The surface this binder covered ran along an exposed strand of the target, across the neighbouring helices and out onto several loops. The target was a peptidase S9 prolyl oligopeptidase catalytic domain-containing protein from an Acidimicrobiaceae bacterium. Nothing here was made or tested: every structure and binding effect was computed.

The target sequence was: MLVEHAVGLAAGGGVWTVGFGVGGSVALCLAASQALVRGVGCLGSPATFDDWGLEPAAMLEAARHVGVIRNPEFPSSLSAWANEFGVLHPVQAATAMGPRPLLVVHGAEDDDVPLSDARQLADAAGASAELHVLPGAGHRLQADPRALALLVGWLERQGP

The 64-residue minibinder started as: MRRRRIYRRLTLEELYRLLDEEITRLADDDDDDSAIIVIMRAPDSNGFYLSIYTADPPSPFIFF

Modelled complex:
Amino acid sequence: MLVEHAVGLAAGGGVWTVGFGVGGSVALCLAASQALVRGVGCLGSPATFDDWGLEPAAMLEAARHVGVIRNPEFPSSLSAWANEFGVLHPVQAATAMGPRPLLVVHGAEDDDVPLSDARQLADAAGASAELHVLPGAGHRLQADPRALALLVGWLERQGP
Amino acid sequence: MRRRRIYRRLTLEELYRLLDEEITRLADDDDDDSAIIVIMRAPDSNGFYLSIYTADPPSPFIFF
Repeated sequence: MLVEHAVGLAAGGGVWTVGFGVGGSVALCLAASQALVRGVGCLGSPATFDDWGLEPAAMLEAARHVGVIRNPEFPSSLSAWANEFGVLHPVQAATAMGPRPLLVVHGAEDDDVPLSDARQLADAAGASAELHVLPGAGHRLQADPRALALLVGWLERQGP
Repeated sequence: MRRRRIYRRLTLEELYRLLDEEITRLADDDDDDSAIIVIMRAPDSNGFYLSIYTADPPSPFIFF
């Protein structure tokens, strides 16, 4: 699927998946299910979707707050949508990474995803994890030039 | 799924600049927390390829 397509483009080089917020958690879970991914970057990413199954309305409101969902008629079934994420287990995926490198970057002032989530992901991946906590940064690391610099420098160190 | 792909080989500096531009564009469109960035390193050089995938509406299943 997505990873197999990217491998074709790389002509046998390495593939890395990276995401901000929920996208990073999904990127991590993709890597756990696909050995062709050589490493993962999670920037401001939640460690679990367990609350999505227990409190789907609260999770929908959070998703709208951060801008992930803008269509007022979506989802057509709240429980079905929440269950698509509720079967994903980013901490277990981090454990399943094995020796593959995981970059975790998190804002010290992130009020949407707790810093403890970043620590859980890094702890689960163990020695292959690189955790960076950015002083003064909130949830939207996209706007913080330190986050992109860390990502690019980390990628350079990984090699092909 | 929407896809934005850079087809040419990028230097490290070009990768940084294009990531900065694309991430800013995603944030302006509020797609940033739903995007997966795929970075590929060319085995025969220091070059990179970049693909960015978004889901609208968000669903992890379109990526698996």

At the outset, the binder's second strand paired with the target's G14, W16 and V18. Its helix lay over the target's F20, L148 and V152, an acidic loop approached the target's R140, and its tail reached the target's F74 and F85. Each step made substitutions in the best binder so far, which we will call the parent sequence.

We begin with D33A and R41Y, a variant that showed reduced predicted binding. The binder's loop residue D33 had hydrogen-bonded to the target's G23 and H139, while its strand residue R41 had paired with the target's G14. Now the binder docked differently: A33 took over that pairing, and Y41 lay against the target's V22 and F85. Neither substitution could be blamed alone, and the parent sequence stayed.

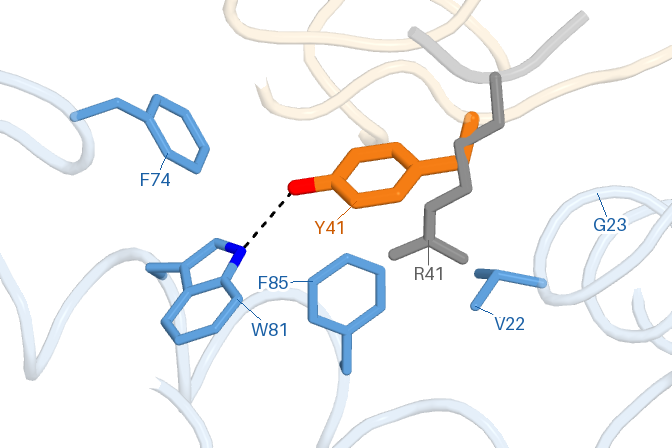
R41Y near the target's V22, W81 and F85, with the old binder overlaid on the new pose, the old side chain gray, the new one orange and target residues blue. Here and below, any dashes link polar atoms that lie close in one sampled model; the description keeps to bonds found in a majority of the models.

In terms of predicted binding, D20N with P43R put the binder about on par with the parent sequence. In the binder's helix, asparagine touched the target's L148 as aspartate had, so the charge seemed dispensable. In a binder loop, proline had rested on the target's G12 and G13, which arginine only skimmed. Neither was kept.

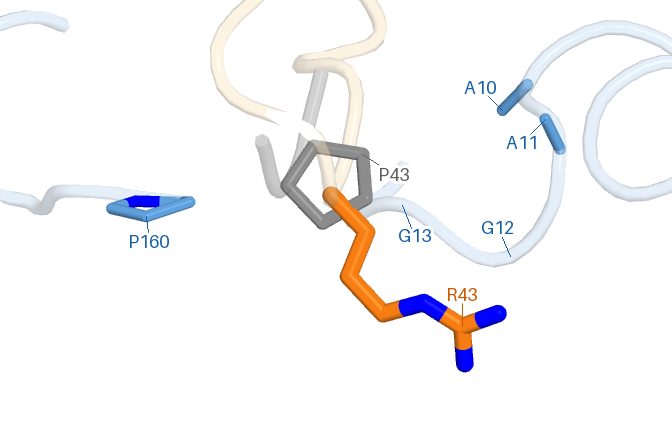
P43R beside the target's A11, G12 and G13.

With L12K, the model had the target held more tightly. Leucine in the binder's helix had lain against the target's V152 and E156, whereas lysine merely grazed P160. The gain perhaps came from the helix resettling: the binder's Y16 left the target's L148 for L155 and E156, and the binder's L26 reached the target's F20. Although the binder's D30 lost its salt bridge to the target's R70, this became the parent sequence.

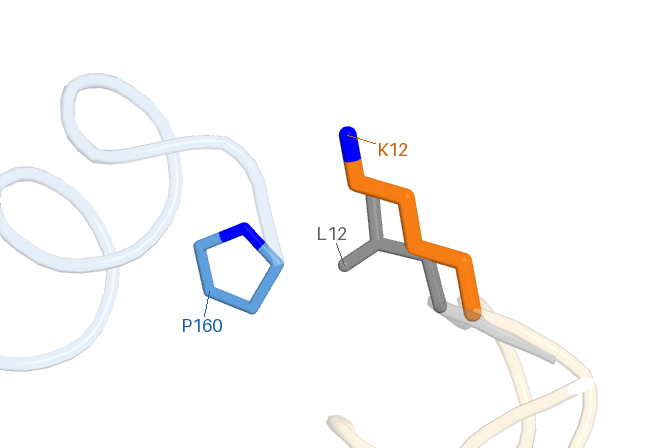
L12K near the target's P160, with the old binder overlaid on the new pose.

Under R41Y and P58D, predicted affinity went up. The binder's R41 had sat near the target's R38, so tyrosine may have relieved a repulsion; it kept the pairing with the target's G14 and leaned on P160. In the binder's tail, proline had touched the target's V68 and I69, while aspartate made a backbone hydrogen bond to N71. The pose shifted, and the binder's D33 gained a salt bridge to the target's R140. Both substitutions were carried forward, their credit shared.

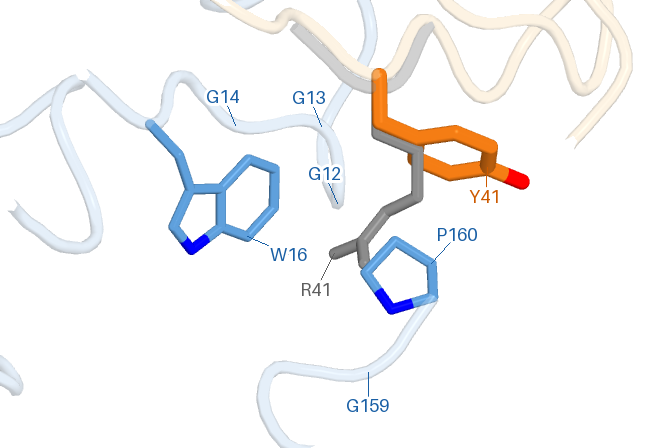
R41Y among the target's G14, W16 and P160.

Given D33A alone, the variant was expected to fall short of this new parent sequence. Aspartate had nestled against the target's H139 and R140, pairing with the arginine's positive charge. Alanine made only glancing contacts, and the missing salt bridge was the likely cost.

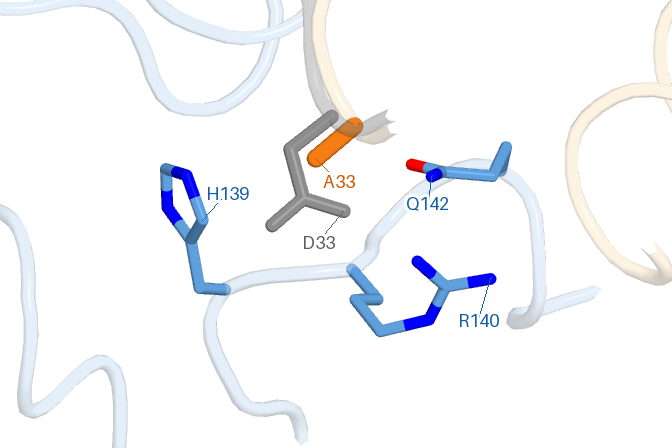
D33A near the target's H139, R140 and Q142.

The P57Q variant showed weaker binding in the model. Glutamine still touched the target's R70, but the backbone hydrogen bond moved from R70 to N71. Farther along the tail, the binder's F61 came off the target's F74, and its F63 off L88. Proline's rigidity may have been holding those rings in place.

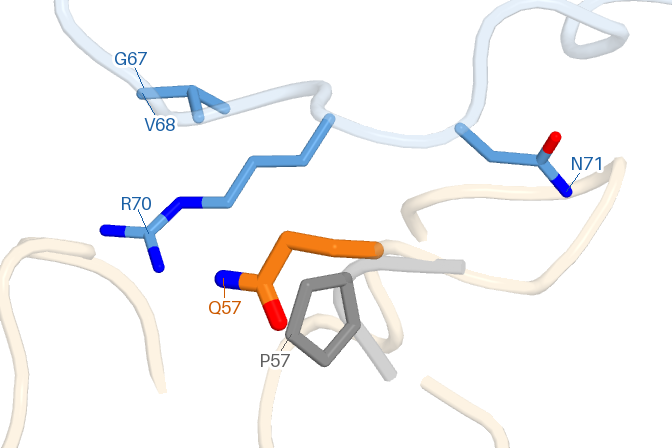
P57Q beside the target's R70 and N71.

Combining I23L with P57Q presumably made the binder far inferior to the parent sequence. In the helix, isoleucine had touched the target's F20 and Q142; leucine traded Q142 for L148, and the binder's L26 lost the target's F20. Q57 touched the target's R70 without a backbone hydrogen bond. The drop exceeded that for P57Q alone, suggesting that side-chain shape mattered at position 23.

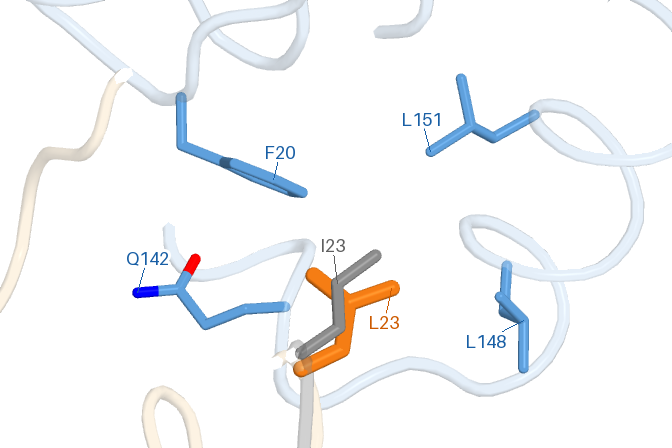
I23L among the target's F20, Q142 and L148.

Had I37Y been adopted, the target would have been held far more weakly, by prediction. Tyrosine preserved the strand's pairing and packing with the target's V18 and even reached F20. But the binder's L26 lost the target's F20 and Q142, so the larger ring probably crowded the helix away.

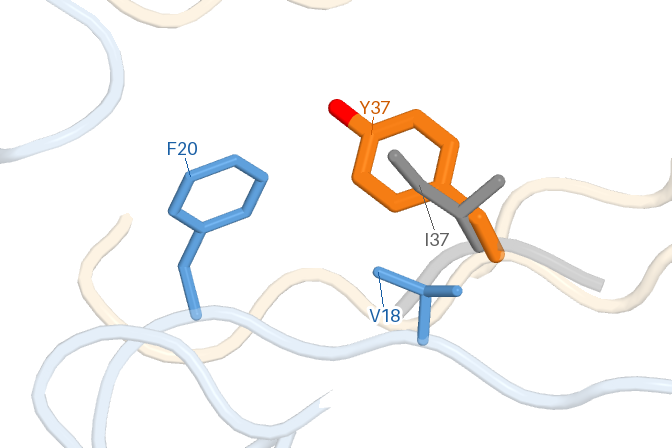
I37Y against the target's V18 and F20.

Under A35G and F48I, computed affinity fell sharply, and no reliable pose emerged. The binder's A35 had paired its backbone with the target's F20, while F48, on the binder's third strand, had only brushed the target's P160. Glycine might have loosened the pairing, or isoleucine disturbed the fold; this step could not separate the two.

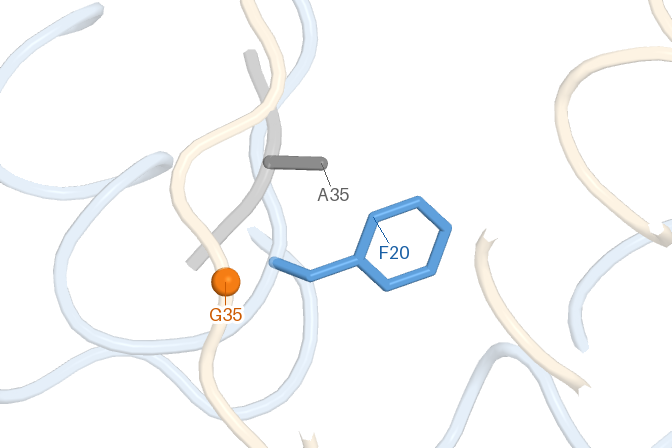
A35G near the target's F20, with the variant overlaid on the earlier pose.

Given D30N, the variant was expected to roughly equal the parent sequence. By now this loop aspartate hardly reached the target's R140, and asparagine just skimmed R140 and V66. There was apparently little for the charge to do, and the parent sequence stood.

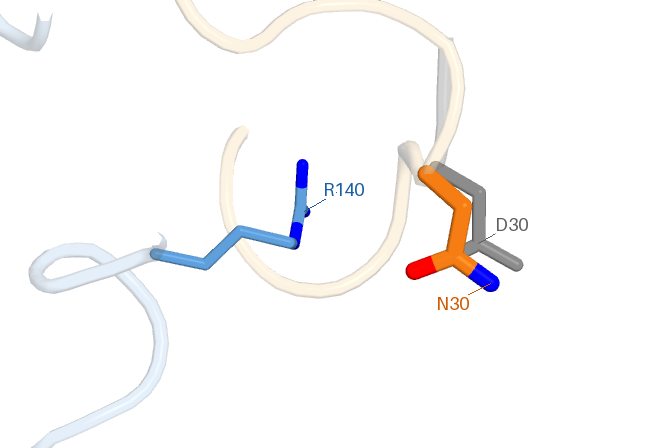
D30N near the target's R140.

The M40P and P43K variant showed greatly reduced predicted binding, with no dependable pose. The binder's M40 had covered the target's V7 and V15, and its P43 had touched the target's G13. Proline lacks a backbone amide hydrogen and suits strands poorly, making M40P the natural suspect, though it was never tried alone.

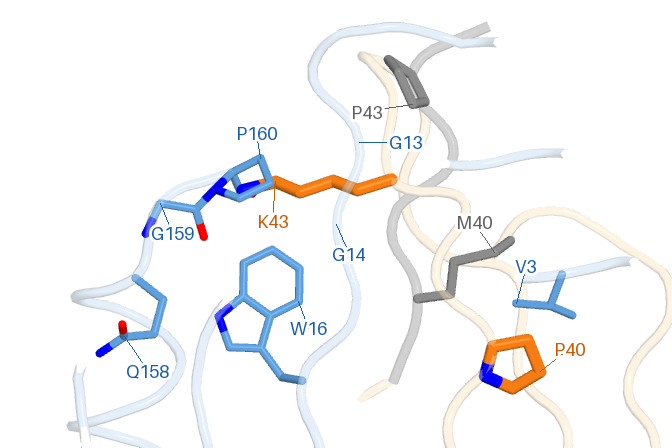
M40P and P43K near the target's G13, G14 and W16, with the variant overlaid on the earlier pose.

For binding, D20E with F61L presumably left the binder level with the parent sequence. Glutamate retained the helix's contact with the target's L148. In the tail, leucine kept phenylalanine's contact with the target's F74 and added E84, so an aromatic ring seemed optional. The pair was not adopted.

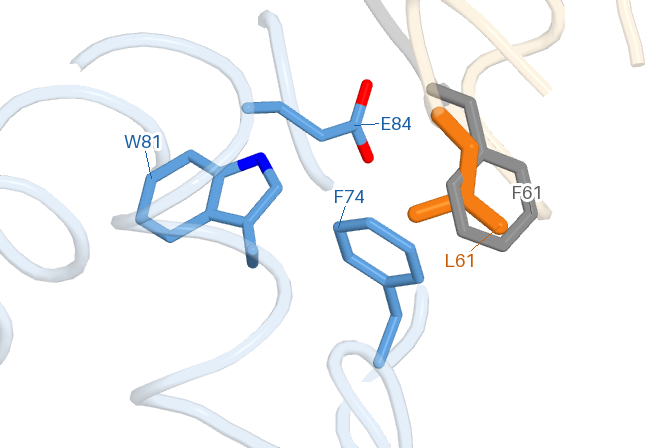
F61L near the target's F74 and E84.

With D32Y in place, the modelled hold on the target was weaker. This loop position kept its backbone hydrogen bond to the target's Q142 and added one to R140, so the contacts did not explain the loss. Removing a negative charge near that arginine was one possible cause.

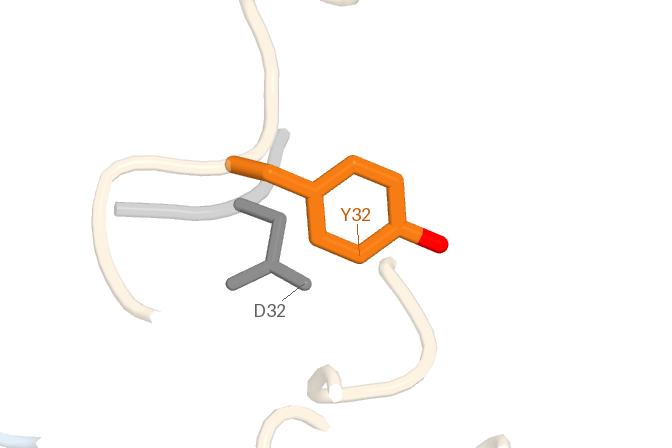
D32Y, with no target residue close enough to be drawn.

Under D20Y and F48L, predicted affinity went down steeply. Tyrosine still met the target's L148, and leucine made fuller contact with the target's P160 than phenylalanine had. Elsewhere, the binder's D33 stopped packing against the target's R140. These modest changes hardly accounted for so large a fall, and either substitution could have been responsible.

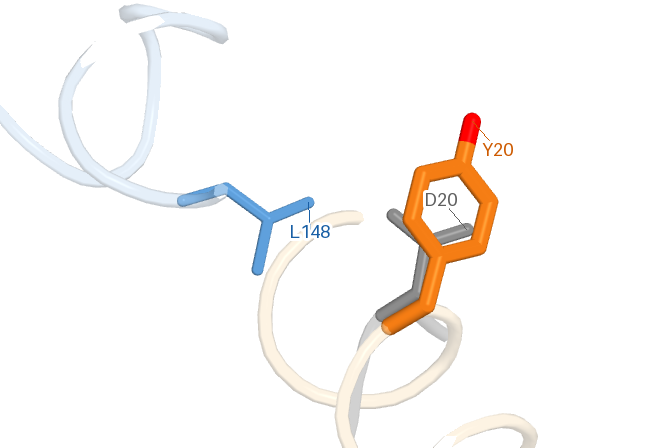
D20Y beside the target's L148.

Given D29G and A35V, the variant was expected to bind less well than the parent sequence. Glycine gave up the loop aspartate's backbone hydrogen bond to the target's R140. Valine kept alanine's pairing with the target's F20 and pressed on that residue, while the binder's L26 lost the target's F20 and Q142. Crowding, a slacker loop, or both may have been at work.

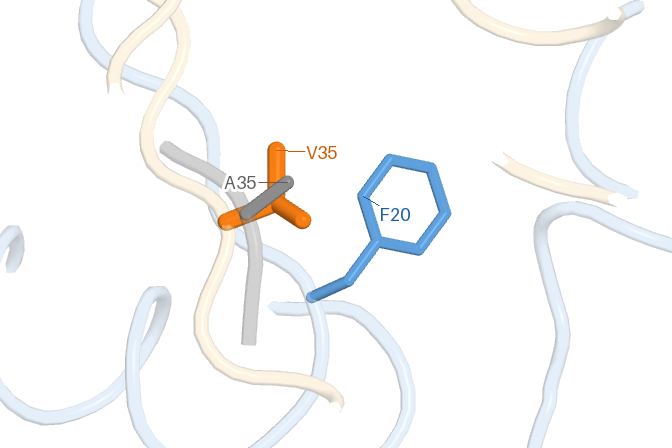
A35V against the target's F20.

The I23N variant showed much poorer predicted binding and yielded no trustworthy pose. Isoleucine had set a hydrophobic side chain from the helix against the target's F20 and Q142. A polar amide would probably be costly to bury beside that aromatic ring.

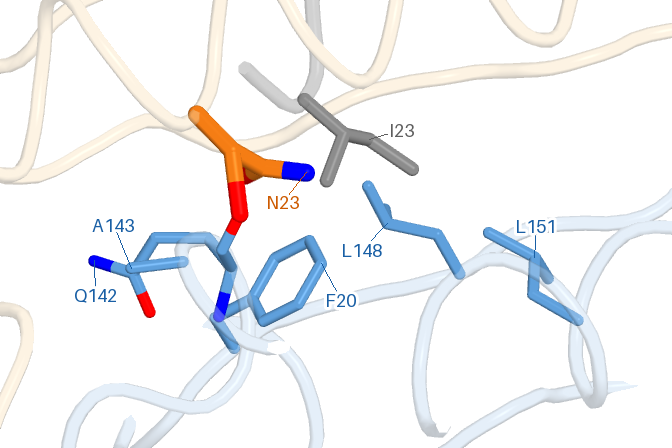
I23N near the target's F20, Q142 and L148.

As for binding, F48N presumably made the binder far inferior to the parent sequence, again without a credible pose. The phenylalanine had scarcely met the target's P160, so lost contact explained little. Every variant altering this position fared far worse, which suggested that the ring supported the binder's own fold.

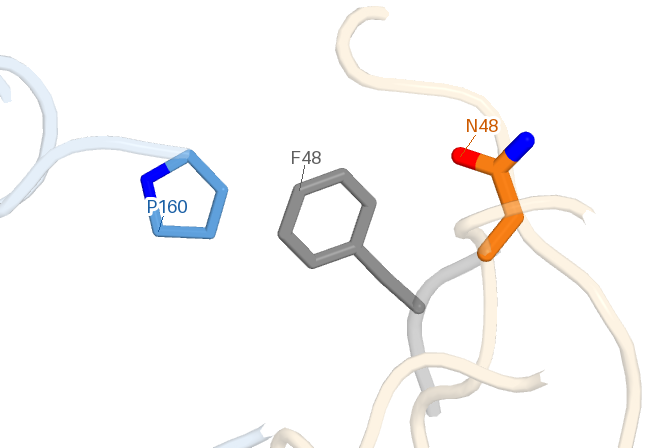
F48N near the target's P160, with the variant overlaid on the earlier pose.

The best design overall therefore carried L12K, R41Y and P58D. It was predicted to bind far better than the start, with a confidently modelled interface in which its K12 hydrogen-bonded to the backbone of the target's P160.

Its sequence was: MRRRRIYRRLTKEELYRLLDEEITRLADDDDDDSAIIVIMYAPDSNGFYLSIYTADPDSPFIFF

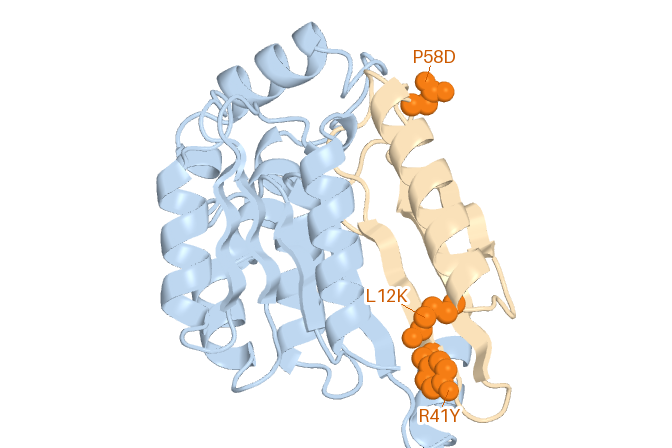
The whole final complex, with the target pale blue, the binder pale orange and side chains that differ from the start as orange spheres.

So what did this target want? The predictions favored backbone pairing of binder positions 35, 37, 39 and 41 with the target's F20, V18, W16 and G14. Around the target's F20, they favored a close hydrophobic fit from the binder's I23, L26 and I37, with a small alanine at 35. They also favored the binder's D33 facing the target's R140, aspartate at 32, lysine over leucine at 12, and tyrosine at 41 together with aspartate at 58. Proline at 57 seemed to position the hydrophobic tail, and phenylalanine at 48 to support the fold.

Binder positions 20, 30, 43 and 61 appeared to tolerate some change. The things to avoid, on these predictions, were a polar residue at 23, a bulky ring at 37, loss of the charge at 33, replacement of P57 or F48 and, less certainly, proline within the pairing strand.